# Reading a nanobody interface through its mutations

The target is an Lrp/AsnC family transcriptional regulator from Bacteroidales: MDKTDKIILNALQKDAKQNMKVLADELNLSKSPLYDRVKRLESDGYISHYAAIVNKDKIGKPLVVFCRLALLVHEHENYARFVNEIVQLEEVVECYSIGGEYELLIKIVLEDLDAYDKFRFEKLTRINGIAKINSSITIRELKNTTYIKL

The starting nanobody, numbered sequentially along its chain: QVQLVESGGGLVQAGGSLRLSCAASGRVFEIAAIGWFRQAPGKEREIVGAINLNRPSIYYADSVRGRVTISRDYAQNTVYLQMNSLKPEDTAVYYCAARTVPVVLSRYEAEKADYWGQGTQVTVSS

Modelled complex:
Amino acid sequence: MDKTDKIILNALQKDAKQNMKVLADELNLSKSPLYDRVKRLESDGYISHYAAIVNKDKIGKPLVVFCRLALLVHEHENYARFVNEIVQLEEVVECYSIGGEYELLIKIVLEDLDAYDKFRFEKLTRINGIAKINSSITIRELKNTTYIKL
Amino acid sequence: QVQLVESGGGLVQAGGSLRLSCAASGRVFEIAAIGWFRQAPGKEREIVGAINLNRPSIYYADSVRGRVTISRDYAQNTVYLQMNSLKPEDTAVYYCAARTVPVVLSRYEAEKADYWGQGTQVTVSS
């Protein structure tokens, strides 16, 4: 991945729907070489996907909760089942394997605290093998970006 | 380390429907995307559609758009290809392929797939 590819990736991370003719001109390229580079970045997996980023407030799901989950010691053989049950929950938008006292860190997006209480009671606590749940309810989102400067 | 097995192929009349299955086993946890490809007699292998396993996104090729649906069963580690309104030109061997590296699904190239199934024959009679 060369310097030109890095500039393209930085630009696309900011706005993937931007005017590609303008970007090509800024890079001193015609449109065909630019599209060839973008196609290669897409096929090689430097660009993993494209998606719209929703406004959580406008769609009525402003609450973000981070949970750390620990398995019971004797349930570690069932790690794959545990992960599969967690990742199927639509409220869970991120799920990470972590080291230390907890096995998973998850990010949950919900309507409000009543929805969170219902989610905990009806979905999360019904998963067999959870030893501990440590929840951090966010108060305000001060920064949330997908941009990784190259 | 990942094995894929297709099933559900067969003979069907034009206008009919079939559902193909791609059952994954082994290190299924490591799969980022599954693609469905087909190869008709005398033709090159072409993508039919693909599904991202880490995100809720699905891609359909223009040649089949509106006639196919891809879905997933997490409990059985199986990806389905539902094909409706089948045409004789849909006759081909259908393959599923797994890729461990993420990809923009419309750019899923057969050459970059890490694992392939054996294929299942679909024959659409007129």

Nothing here is measured at the bench; all structures and effects on binding are a model's predictions.

## 1. R99N

Q: In the binder's CDR3 loop, R99 hydrogen-bonds to the backbone of target S43. Can asparagine, also a hydrogen-bond donor, take its place?

A: Predicted binding is greatly reduced, so R99 stays. The model cannot place the mutant reliably, perhaps because asparagine is too short to reach that backbone.

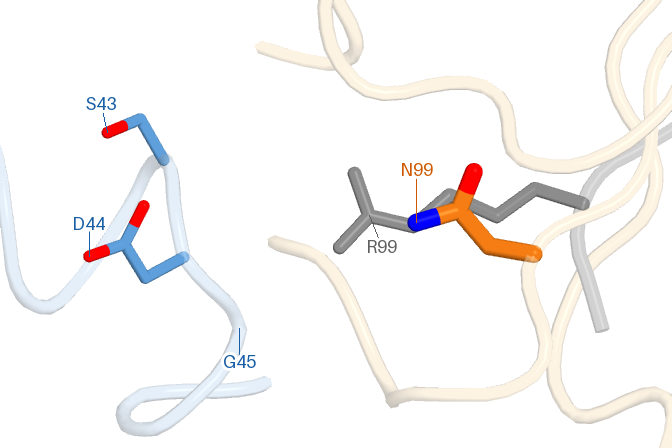
R99N beside target S43, D44 and G45, with the old side chain gray, the new one orange and target residues blue. Dashes in these pictures mark polar contacts in a single prediction; only those that persist from model to model count as bonds in the text.

## 2. S57E

Q: Binder S57, in CDR2, has no consistent contact with the target. What does glutamate do here?

A: It brings a predicted gain, and S57E joins the parent sequence, the best design so far. E57 only grazes target H49, too little to explain the result.

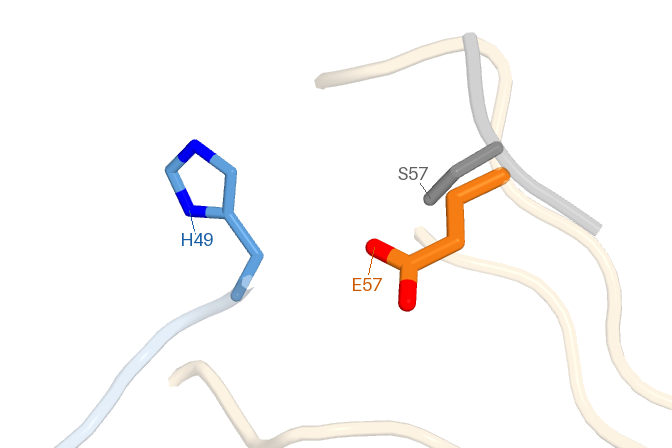
S57E beside target H49.

## 3. V104N

Q: V104 in CDR3 nestles against target E42, I47 and Y50, while its backbone hydrogen-bonds to that of target S48. How does the similarly sized asparagine fare?

A: The calculation strongly disfavors it, and valine remains. No dependable complex emerges; a polar amide probably suits the nonpolar surfaces of I47 and Y50 poorly.

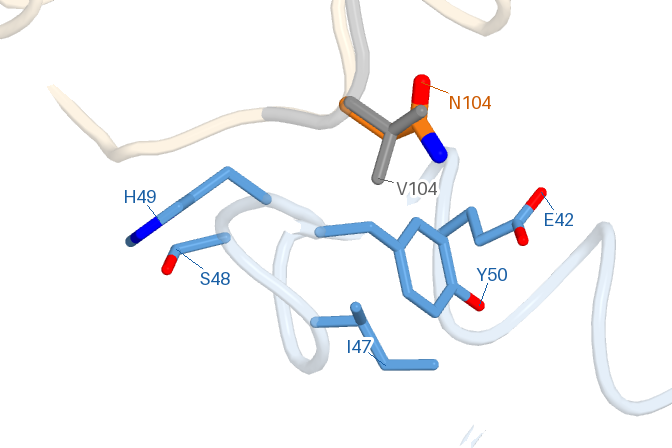
V104N, laid onto the parent's pose, with target E42, I47, S48, H49 and Y50.

## 4. R99N, P102Y and V104H

Q: In CDR3, R99 now bonds to the backbone of target S43 and D44, P102 rests on target S48, and V104 meets target E42, I47 and Y50. What if all three change?

A: The mutant is far less likely to bind, by the model, and is dropped. Its placement is uncertain. R99N was costly alone and may suffice to explain this.

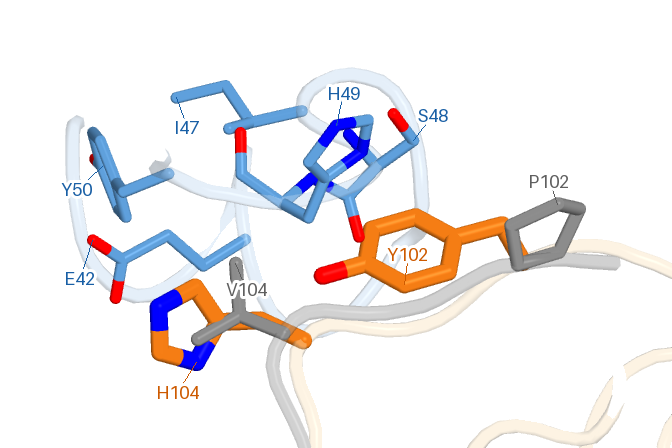
V104H and P102Y, laid onto the parent's pose, with target E42, I47, S48, H49 and Y50.

## 5. V101N, V104I and K112Y

Q: Also in CDR3, V101 touches target G45, V104 sits by target I47 and Y50, and K112 makes a hydrogen bond to target S43 and a salt bridge to target D44. How does this combination fare?

A: The predicted loss is large, and none of it is kept. The model finds no convincing arrangement. Tyrosine cannot preserve the salt bridge, but either valine mutation could also be responsible.

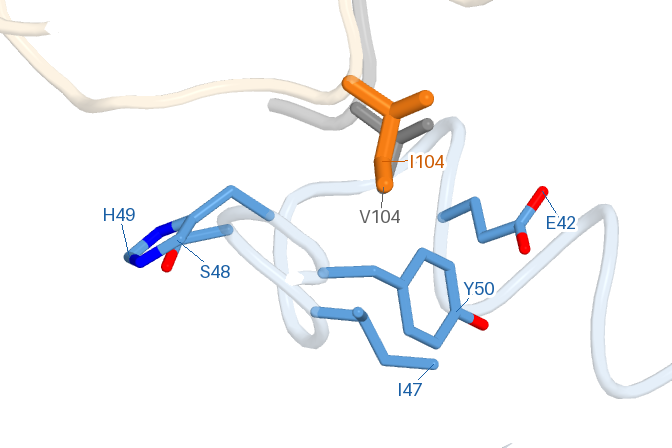
V104I with target E42, I47, S48, H49 and Y50.

## 6. R99M

Q: Binder R99 reaches the backbone of target S43 and D44. Will long, flexible methionine serve?

A: Predicted binding is sharply reduced, and the parent sequence stands. The mutant has no trustworthy pose. Methionine's side chain cannot donate hydrogen bonds, suggesting that length alone is insufficient.

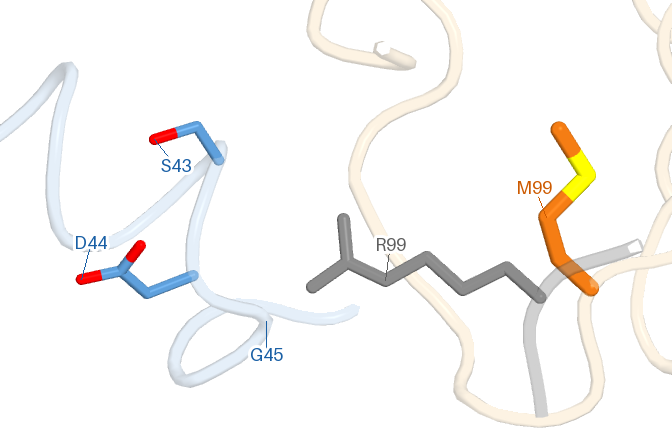
R99M with target S43, D44 and G45.

## 7. R99S

Q: Serine offers a hydroxyl on a small frame. Can it replace binder R99 at the backbone of target S43 and D44?

A: It is strongly disfavored by the calculation and set aside, with its position on the target unresolved. Taken together, the three substitutions suggest that this site needs both reach and hydrogen-bond donors, and possibly positive charge.

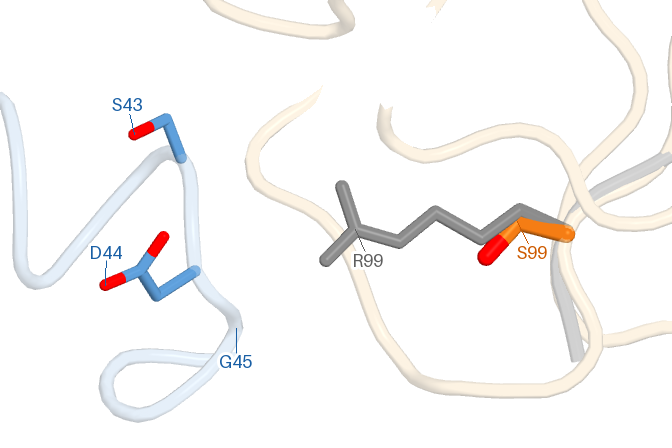
R99S, laid onto the parent's pose, with target S43, D44 and G45.

## 8. V104H

Q: Binder V104 lies against target E42, I47 and Y50. What does histidine do when it is the only mutation?

A: The result is a large predicted loss, so V104 stays. The model settles on no reliable pose. Histidine, like asparagine, is more polar than valine, and its ring may also crowd the backbone pairing with target S48.

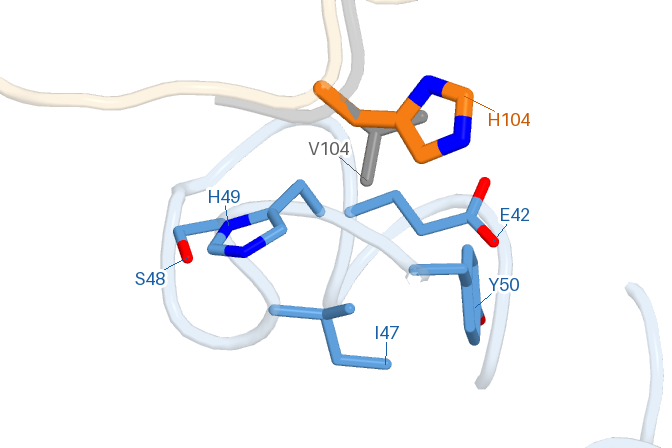
V104H with target E42, I47, S48, H49 and Y50.

## 9. R55F, V103A and R107F

Q: R55 in CDR2 hydrogen-bonds to target H49. In CDR3, V103 touches target S43, and R107 lies along target K39, E42 and S43, salt-bridging E42 but close to K39's like charge. What happens with two phenylalanines and an alanine?

A: Predicted binding is reduced, and the mutant is not kept. F55 contacts target H49 and A51, A103 only skims the target, and F107 meets the same residues as arginine without the salt bridge. The hydrogen bond to H49 disappears, as do binder V104's backbone bond to target S48 and binder E109's contact with target S43. The lost polar bonds may explain the decline, though no single mutation can be blamed.

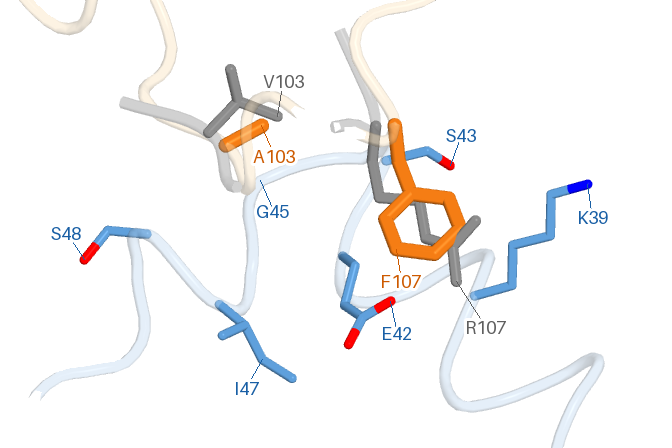
R107F and V103A with target K39, E42, S43, G45, I47 and S48.

## 10. R55Q

Q: Binder R55 both leans on target H49 and hydrogen-bonds to it. What follows from a shorter, neutral glutamine?

A: Predicted binding is improved, and R55Q enters the parent sequence. Q55 still rests against H49 without the hydrogen bond, so that bond appears dispensable. Less bulk or less positive charge may suit this spot.

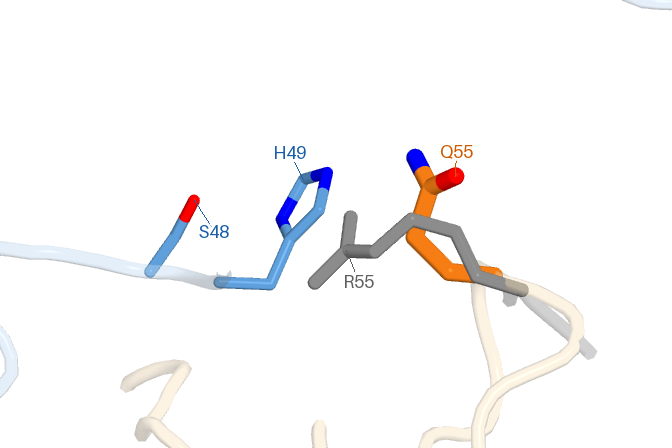
R55Q with target S48 and H49.

## 11. F29L, P102L and R107E

Q: F29 in CDR1 has no lasting target contact, binder P102 touches target S48, and binder R107 pairs with target E42. What comes of two leucines and a charge reversal?

A: By the model, this mutant is much less likely to bind, and the parent sequence is retained. No clear complex is predicted. Repulsion between binder E107 and target E42 is plausible, but cannot be separated from the leucines' effects.

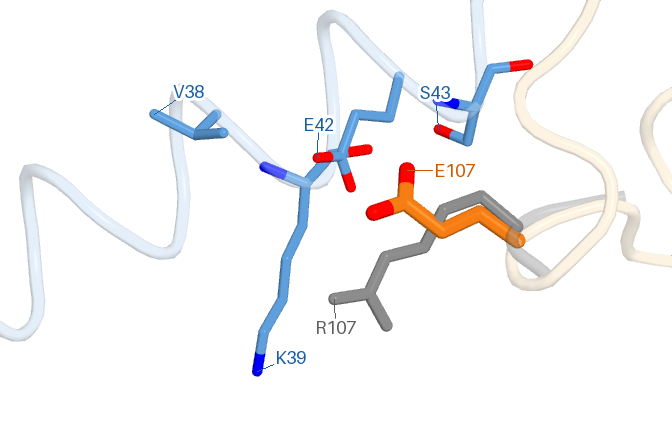
R107E, laid onto the parent's pose, with target V38, K39, E42 and S43.

## 12. R107L

Q: Besides its salt bridge, binder R107 lays its side chain along target K39, E42 and S43. Can leucine fill that role?

A: The calculation heavily disfavors it, so arginine stays. The pose is uncertain, and losing the bridge to E42 is a likely cause. Phenylalanine also lacked it yet kept a pose in a different background, so size and shape may matter too.

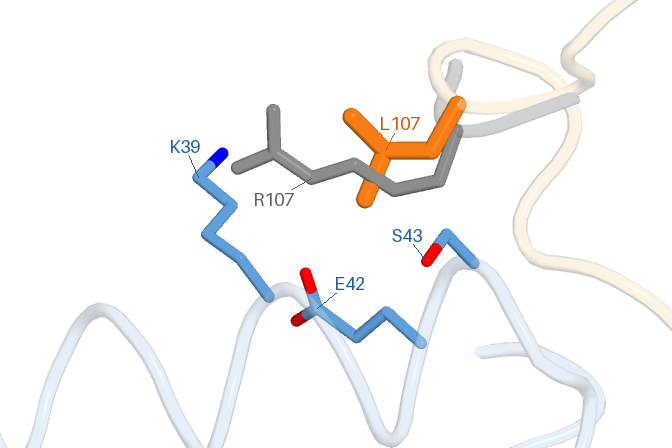
R107L with target K39, E42 and S43.

## 13. E109W

Q: E109 in CDR3 sits against target S43. What does tryptophan's broad ring do there?

A: It causes a large predicted loss and is discarded. W109 still touches S43, so the contacts do not explain the drop; added bulk or lost charge might.

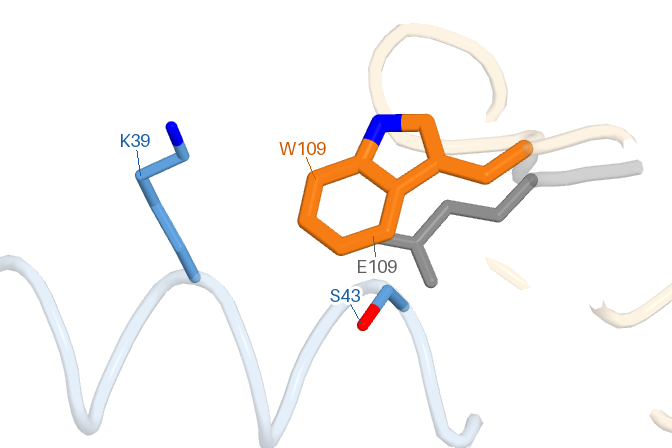
E109W with target K39 and S43.

## 14. F29L, V101I and V103N

Q: Binder F29 has no regular partner on the target, V101 brushes target D44 and G45, and V103 rests on target S43. How do these CDR1 and CDR3 mutations fare together?

A: The calculation favors the mutant, which becomes the parent sequence. L29 settles against Y79, A80 and V83 on a target helix, a nonpolar patch that plausibly suits leucine. I101 and N103 touch the target only lightly, while binder V104 gains a backbone hydrogen bond with target E42. The new packing or the new bond could contribute, but none of these mutations is tested alone.

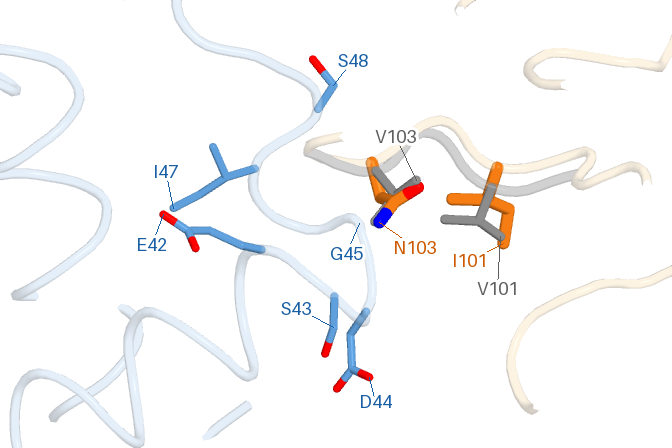
V103N and V101I with target E42, S43, D44, G45, I47 and S48.

## 15. E57D, R99S and P102R

Q: Binder E57 lightly touches target S48 and H49, R99 bonds to the backbone of target S43 and D44, and P102 meets target S48. What if the acid shortens and arginine moves from position 99 to 102?

A: Predicted binding is greatly reduced, and nothing carries forward. The model cannot confidently position the mutant. R99S was damaging alone, and arginine at 102 apparently does not compensate.

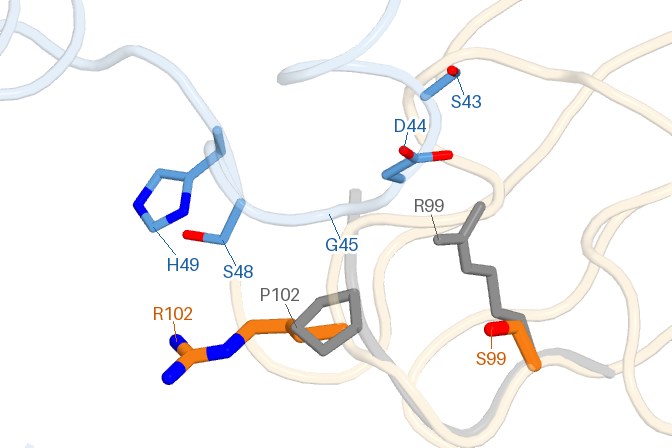
P102R and R99S, laid onto the parent's pose, with target S43, D44, G45, S48 and H49.

## 16. P102K

Q: Binder P102 sits against target S48. Can lysine replace it?

A: The predicted loss is large, and proline remains. No reliable pose is found. Proline's compact, rigid ring may fit against S48 and shape CDR3 in a way that flexible lysine cannot.

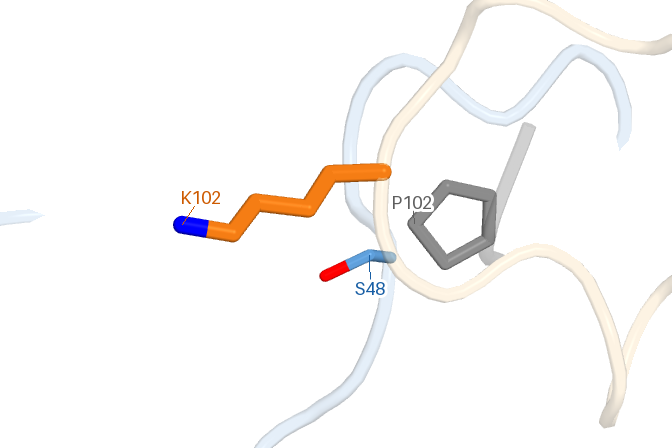
P102K beside target S48.

## What this target wants

The best design carries F29L, R55Q, S57E, V101I and V103N: QVQLVESGGGLVQAGGSLRLSCAASGRVLEIAAIGWFRQAPGKEREIVGAINLNQPEIYYADSVRGRVTISRDYAQNTVYLQMNSLKPEDTAVYYCAARTIPNVLSRYEAEKADYWGQGTQVTVSS

By the model, it is far more likely to bind than the starting nanobody, although confidence in its interface is only moderate.

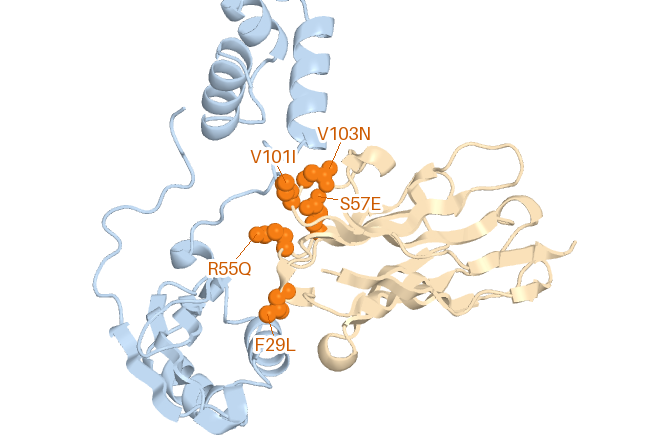
The whole final complex, target pale blue and binder pale orange, with side chains that differ from the start as orange spheres.

The predictions favor a CDR3 that holds the target from K39 to Y50. Binder position 99 calls for arginine's long reach to the backbone of target S43 and D44, and 102 for proline against target S48. Position 104 suits a compact, nonpolar valine beside target I47 and Y50, with backbone bonds to target E42 and S48. Arginine is favored at 107, paired with target E42. Binder K112 bridges to target D44, and framework Y74 meets target N84, V87 and Q88, though neither is tested alone.

Around this core, the calculation prefers glutamine at binder position 55 and glutamate at 57, both near target H49. Leucine at 29, against target Y79, A80 and V83, is supported only together with V101I and V103N.

The predictions argue against short or nonpolar side chains at binder position 99, lysine at 102, polar residues at 104, leucine at 107 and tryptophan at 109.